The target is a DNA-binding helix-turn-helix protein from Fusobacterium; the sequence shown may be one domain of it.

Target: MNIGFKIEEIMKSKNISQAELADKLGVQRQTVFRHLKRWKEGKEPSIRLLREWCDCLEFDYKKIFQ

Starting antibody Fv: VH: EVQLVESGGGLVQPGGSLRLSCAASGFTVSDYRIHWVRQAPGKGLEWVGWINADSGTTNYADSVKGRFTISADTSKNTAYLQMNSLRAEDTAVYYCARLREPDDDGTSLGWALDYWGQGTLVTVSS VL: DIQMTQSPSSLSASVGDRVTITCRASQDISYRLAWYQQKPGKAPKLLIYSADTLQSGVPSRFSGSGSGTDFTLTISSLQPEDFATYYCQQGSYYSTTFGQGTKVEIK

Every structure and every binding outcome described here is computed, not measured, and none should be taken as an experimental finding. Residues are numbered sequentially along each chain.

## Heavy-chain E101D with light-chain S50L

The starting design is the first template. Its heavy-chain E101, in CDR-H3, packs against the target's V27 and Q28 and hydrogen-bonds to the backbone of Q28 and to T31. Light-chain S50, in CDR-L2, makes a backbone hydrogen bond to the target's R48. The two mutations replace E101 with a shorter acid and S50 with a bulky, greasy residue.

E101D plus S50L versus the template: far weaker, by prediction. The template stays. The model offers no reliable placement for either new side chain, so the contacts cannot explain the drop, nor can it be divided between the two mutations.

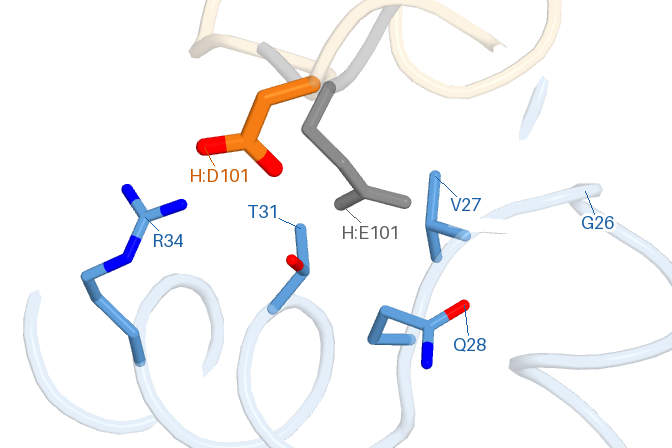
Close-up of heavy-chain E101D laid onto the earlier design's pose, with the old side chain gray, the new one orange, and the target's G26, V27, Q28, T31 and R34 blue. The close-ups each come from a single predicted structure, whose polar contacts are dashed; a bond that most other predictions lack is treated as absent in the text.

## Heavy-chain L99N with light-chain S30R

Heavy-chain L99, in CDR-H3, only grazes the target's G26. Light-chain S30, in CDR-L1, has no steady contact with the target. One mutation swaps a greasy side chain for a polar one; the other introduces a long, positive one.

Predicted binding after L99N and S30R is stronger, and this variant becomes the template. R30 forms a salt bridge with the target's D55, although it also sits near the like-charged R51. N99 still only grazes G26. Elsewhere, light-chain R32 gains a salt bridge with E52, and heavy-chain W111 gains a hydrogen bond to the backbone of G26, while heavy-chain R33 loses its bond to the backbone of D23. The new charge pairing probably helps, but the mutations were not separated.

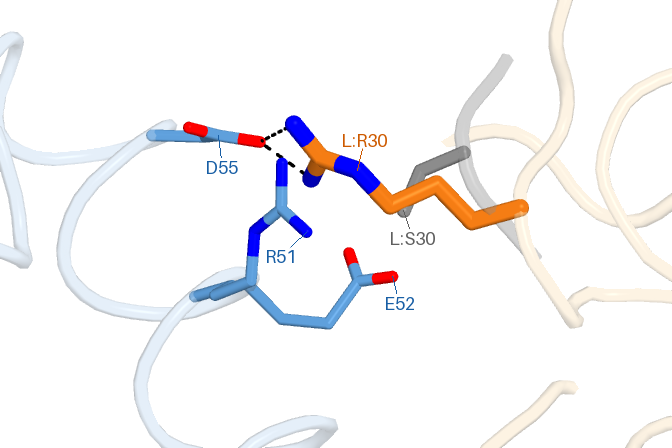
Close-up of light-chain S30R with the target's R51, E52 and D55.

## Heavy-chain E101P

E101 keeps its place in CDR-H3, packing on the target's V27 and Q28 and hydrogen-bonding to the Q28 backbone and T31. Proline would put a rigid, nonpolar ring there.

In the model's ranking, E101P comes out worse than the template, which is kept. P101 has no steady contact with the target. New contacts appear elsewhere, including a hydrogen bond from heavy-chain T57 to D23, but W111 loses its bond to the G26 backbone. The likely reason is that proline's side chain cannot replace glutamate's hydrogen bonds.

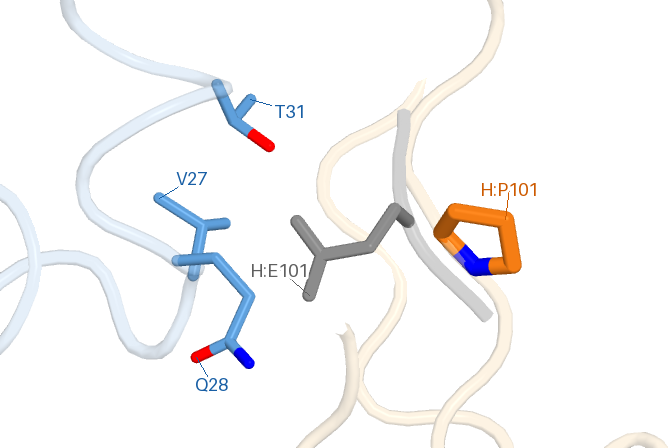
Close-up of heavy-chain E101P with the target's V27, Q28 and T31.

## Heavy-chain N99G with heavy-chain E101I

Both mutations fall in CDR-H3. N99 grazes the target's G26, while E101 makes the packing and hydrogen bonds already described. Glycine removes the side chain at 99; isoleucine puts a branched, greasy one at 101.

Engagement of the target by the N99G and E101I variant is predicted to wane sharply, so the template is unchanged. Neither new residue is placed with confidence. Isoleucine cannot make glutamate's side-chain hydrogen bonds, which may contribute, but the pair leaves each mutation's share unknown.

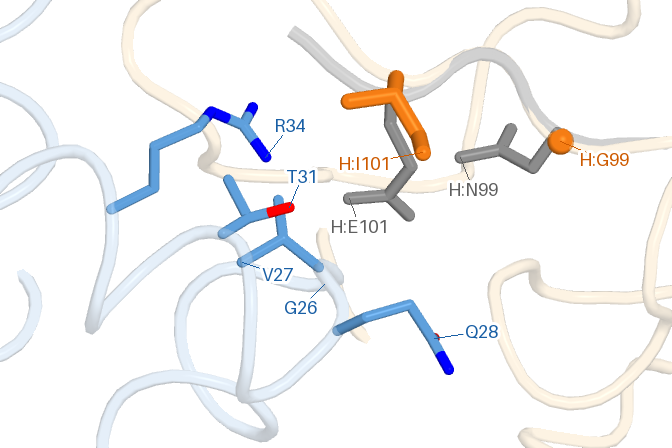
Close-up of heavy-chain E101I and N99G laid onto the earlier design's pose, with the target's G26, V27, Q28, T31 and R34.

## Heavy-chain S55R with heavy-chain N99I

S55, in CDR-H2, lightly touches the target's D23, and N99 in CDR-H3 grazes G26. The variant adds a positive charge at 55 and a greasy side chain at 99.

S55R plus N99I versus the template: weaker, as modelled. The template carries on. R55 does pack against D23, and I99 brushes G26 and V27. E101 gains a salt bridge with the target's R34 but loses its packing on V27, and the S30 backbone bond to Q28 disappears. Heavy-chain N52 trades its hydrogen bond to Q28 for one to D23. A plausible reading is that the new contacts do not repay this disruption; neither mutation can be singled out.

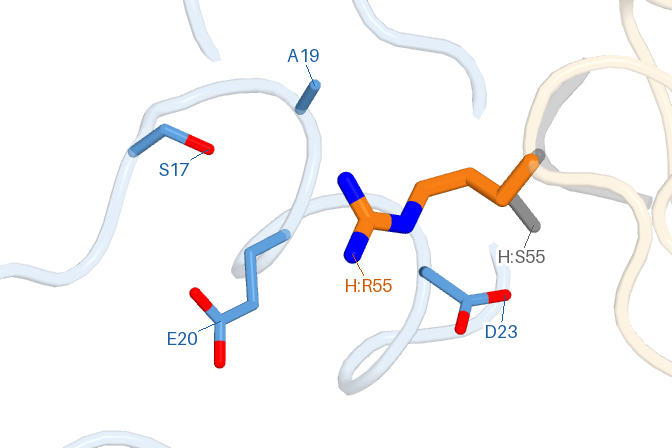
Close-up of heavy-chain S55R, with the old binder laid onto the new pose and the target's S17, A19, E20 and D23 shown.

## Heavy-chain E101Y

E101 again gives up its packing on the target's V27 and Q28 and its hydrogen bonds to the Q28 backbone and T31, this time to a large aromatic residue.

Predicted binding after E101Y is far weaker, and the template remains. The model does not settle on a trustworthy position for Y101, so no contact accounts for the result. Tyrosine's bulk and lack of negative charge may both count against it here.

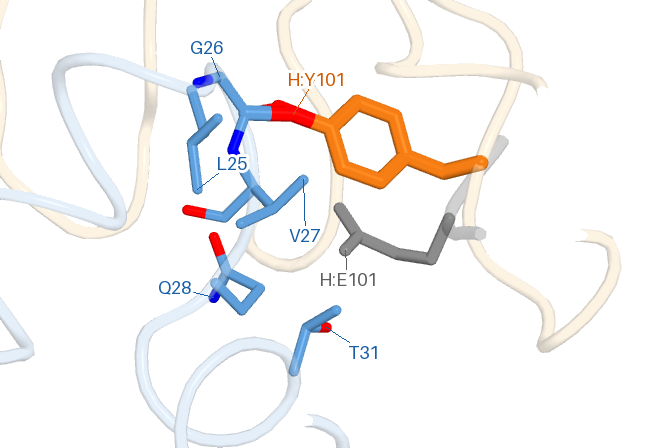
Close-up of heavy-chain E101Y with the target's L25, G26, V27, Q28 and T31.

## Heavy-chain Y32L

Y32, in CDR-H1, makes light contact with the target's Q28. Leucine keeps some greasy bulk but loses the aromatic ring and hydroxyl.

The model ranks Y32L worse than the template, so the mutation is not adopted. L32 has no steady contact with the target. The losses spread to neighbors: heavy-chain D54 drops its salt bridge with R29, and E101 loses its packing on V27 and its bond to the Q28 backbone. Y32 may therefore matter more for supporting nearby loops than for its own slight contact.

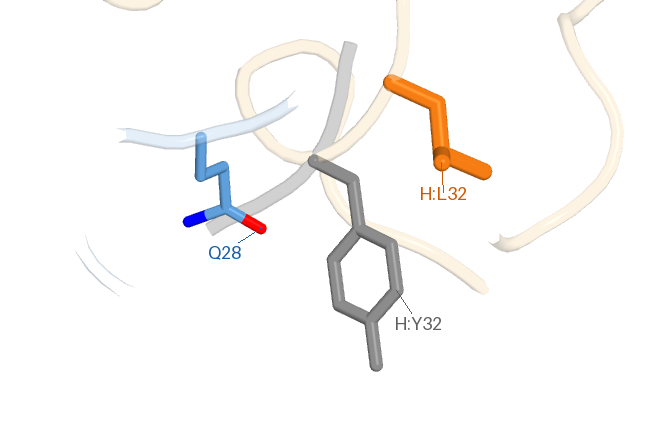
Close-up of heavy-chain Y32L with the target's Q28.

## Heavy-chain Y32K with light-chain S50Q

Y32 lightly touches the target's Q28 from CDR-H1, and in the current template light-chain S50, in CDR-L2, makes only slight contact with R48. Lysine brings a flexible positive charge; glutamine brings a longer polar side chain.

Engagement of the target by the Y32K and S50Q variant is predicted to wane, and the template holds. K32 still only skims Q28, while Q50 makes a backbone hydrogen bond to R48. That extra bond evidently does not rescue the variant. Loss of the aromatic ring at 32 may be the cost, though the pairing leaves this open.

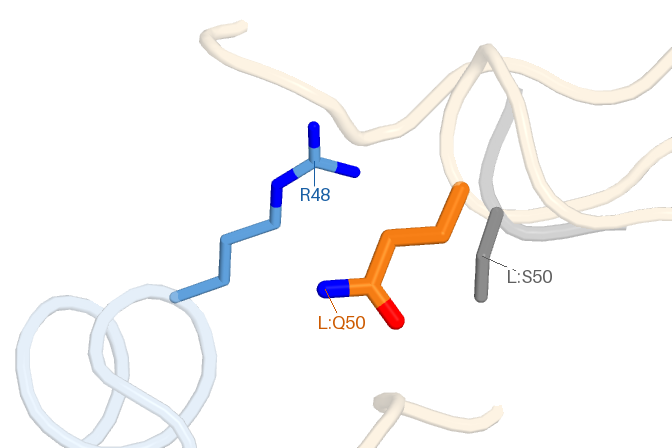
Close-up of light-chain S50Q with the target's R48.

## Heavy-chain E101P with light-chain Y93I

Proline returns at 101, replacing E101's packing on V27 and Q28 and its hydrogen bonds to the Q28 backbone and T31. Alongside it, light-chain Y93, in CDR-L3, which packs on the target's K24, L25 and C56, becomes isoleucine.

E101P plus Y93I versus the template: far weaker, by prediction. The template stands. Neither new side chain has a dependable pose. Since E101P alone gave a smaller predicted loss, Y93I probably adds harm in this pairing, perhaps because isoleucine lacks tyrosine's broad aromatic surface.

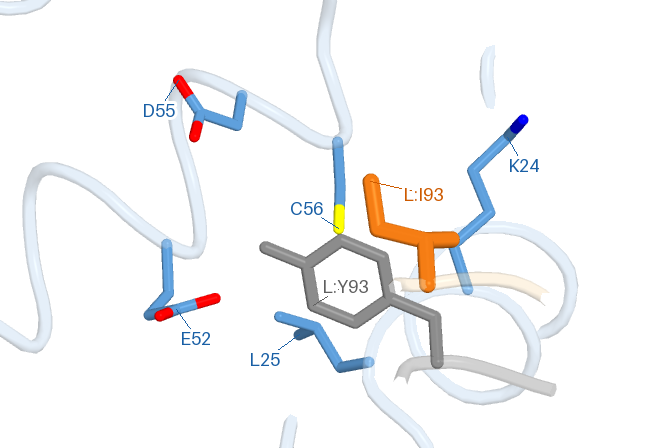
Close-up of light-chain Y93I with the target's K24, L25, E52, D55 and C56.

## Light-chain Y31K

Light-chain Y31, in CDR-L1, packs its ring against the target's R48. Lysine exchanges the ring for a positively charged chain.

Predicted binding after Y31K is weaker, leaving the template in place. K31 still packs on R48, but now with like charges close together. Heavy-chain R33 gains a salt bridge with D23, which does not compensate. Charge repulsion at R48 is the likely problem.

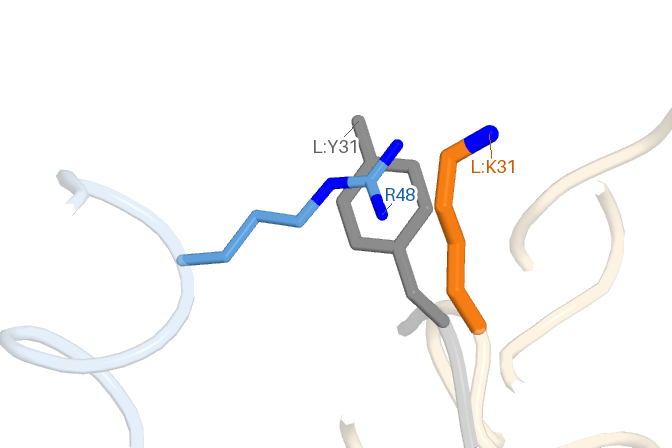
Close-up of light-chain Y31K with the target's R48.

## Heavy-chain E101L

E101 packs on the target's V27 and Q28 and hydrogen-bonds to the Q28 backbone and T31. Leucine is similar in size but has no polar group.

E101L ranks below the template in the model, so E101 is retained. L101 finds no steady contact, and W111 loses its hydrogen bond to the G26 backbone. Greasy bulk alone seems unable to stand in for glutamate's polar, charged end.

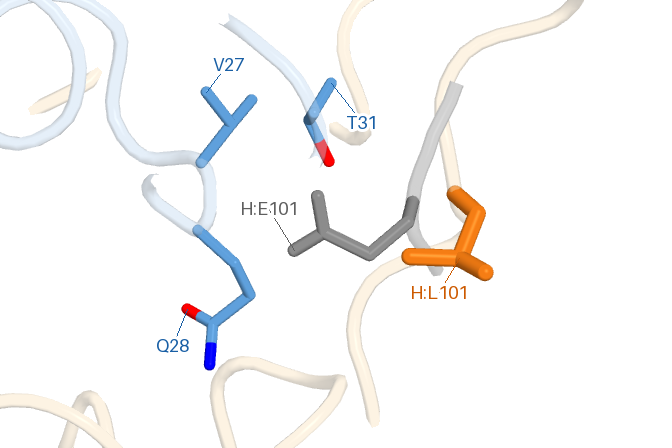
Close-up of heavy-chain E101L with the target's V27, Q28 and T31.

## Heavy-chain R33H

R33, in CDR-H1, packs on the target's G26. Histidine is shorter, and its ring is both aromatic and polar.

Engagement of the target by the R33H variant is predicted to intensify, and it becomes the template. H33 hydrogen-bonds to D23 and packs on G26 and V27. Around it, Y32 gains a backbone hydrogen bond to Q28, W50 packs on D23, and N52 hydrogen-bonds to D23. W111 loses its bond to the G26 backbone, and light-chain Y93 its packing on L25. Histidine probably suits this spot by combining ring packing with a polar contact to D23.

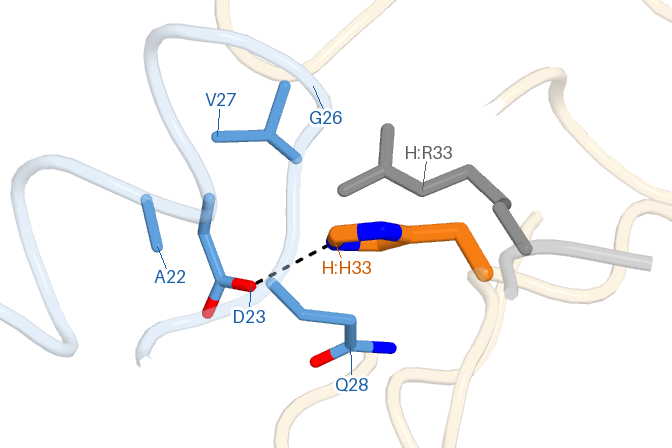
Close-up of heavy-chain R33H with the target's A22, D23, G26, V27 and Q28.

## Heavy-chain H33F

H33 now hydrogen-bonds to the target's D23 and packs on G26 and V27. Phenylalanine keeps an aromatic ring but removes its polar atoms.

H33F versus the template: weaker, as modelled. Histidine stays. F33 packs on D23, G26 and V27, but the hydrogen bond to D23 is gone, as is the S30 backbone bond to Q28. Packing without polarity is probably not enough beside an acid.

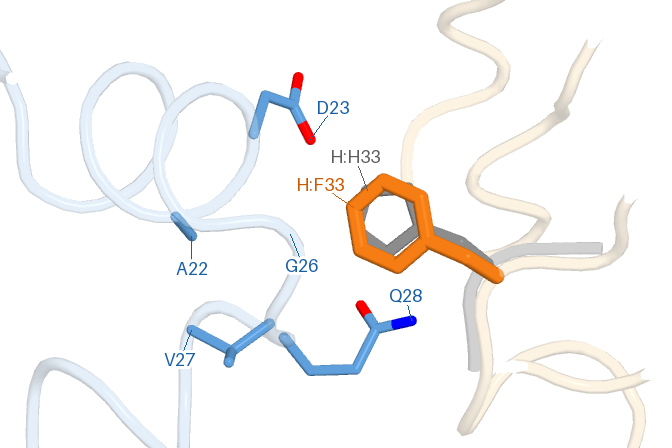
Close-up of heavy-chain H33F with the target's A22, D23, G26, V27 and Q28.

## Heavy-chain T107I

T107, in CDR-H3, packs on the target's L49. Isoleucine is also branched, but larger and fully nonpolar.

Predicted binding after T107I is about the same, and the template is left as it was. I107 packs on L49 just as threonine did, and heavy-chain D105 gains a salt bridge with K43. The preserved packing probably explains the similar result.

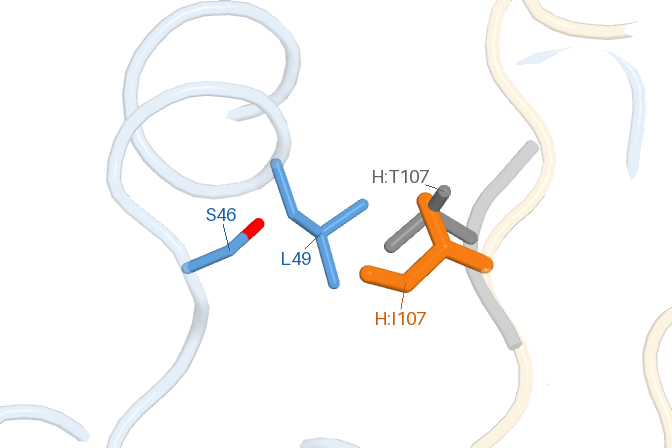
Close-up of heavy-chain T107I with the target's S46 and L49.

## Heavy-chain D31Y with heavy-chain G106H

D31, in CDR-H1, brushes the target's Q28 and Q30; G106, in CDR-H3, lightly touches H35. The variant puts aromatic rings at both positions and removes a negative charge at 31.

The model ranks D31Y plus G106H far below the template, which is kept. Y31 makes the same slight contacts as D31, and H106 makes none that are steady. Heavy-chain D104 loses its salt bridge with R34, and S30 its backbone bond to Q28. Losing that charge pair may explain part of the drop, but the mutations cannot be told apart.

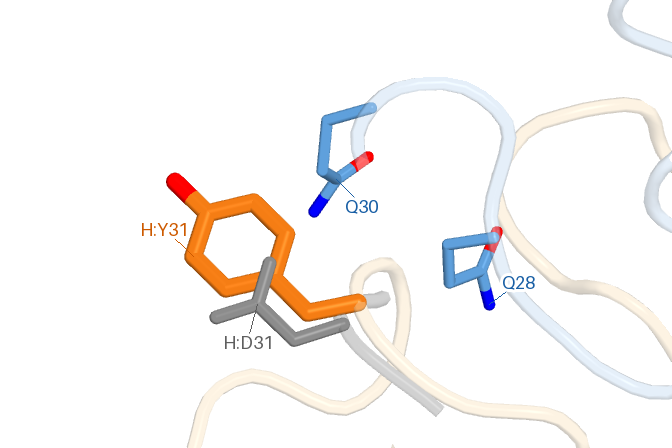
Close-up of heavy-chain D31Y with the target's Q28 and Q30.

## The best design

The overall best is the template carrying heavy-chain R33H and L99N and light-chain S30R. It is predicted to bind far more strongly than the starting design, with moderate confidence in its modelled interface.

Best design: VH: EVQLVESGGGLVQPGGSLRLSCAASGFTVSDYHIHWVRQAPGKGLEWVGWINADSGTTNYADSVKGRFTISADTSKNTAYLQMNSLRAEDTAVYYCARNREPDDDGTSLGWALDYWGQGTLVTVSS VL: DIQMTQSPSSLSASVGDRVTITCRASQDIRYRLAWYQQKPGKAPKLLIYSADTLQSGVPSRFSGSGSGTDFTLTISSLQPEDFATYYCQQGSYYSTTFGQGTKVEIK

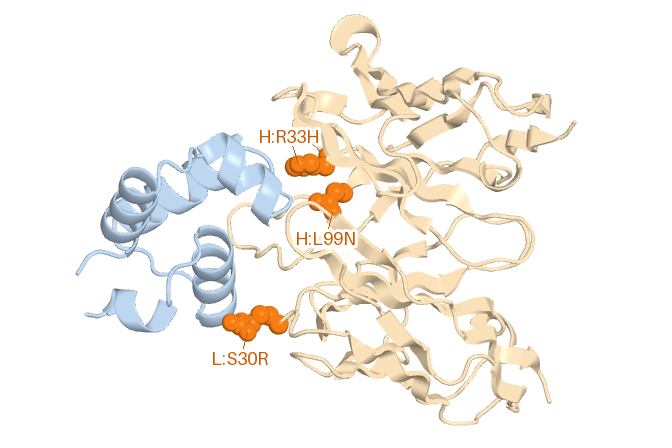
The whole final complex, with the target pale blue, the binder pale orange, and the side chains that differ from the start shown as orange spheres.

## What this target wants from a binder

The predictions favor a binder that matches the target's patches of charge. Heavy-chain E101 is the clearest anchor: its side chain serves the Q28 backbone and T31, and no replacement tried there, whether shorter, greasy, rigid or aromatic, holds up, though aspartate and isoleucine were tested only alongside other mutations. Acids also suit the basic residues, with heavy-chain D54 facing R29, D104 facing R34, and light-chain D52 facing R48.

Near D23, heavy-chain position 33 favors a ring that is also polar; histidine outranks both arginine and phenylalanine. Position 32 favors tyrosine. On the light chain, arginines at 30 and 32 suit the acidic E52 and D55, although the benefit of S30R was never separated from that of L99N. Y31 should stay aromatic and uncharged against R48, and Y93 probably deserves keeping too, on thinner evidence. Heavy-chain position 107 tolerates threonine or isoleucine against L49.

What to avoid is losing E101's polar reach, placing positive charge against R48, or trading a polar contact to D23 for packing alone. The best choices at heavy-chain 99 and light-chain 50 remain unsettled, because mutations there were only ever tried in pairs.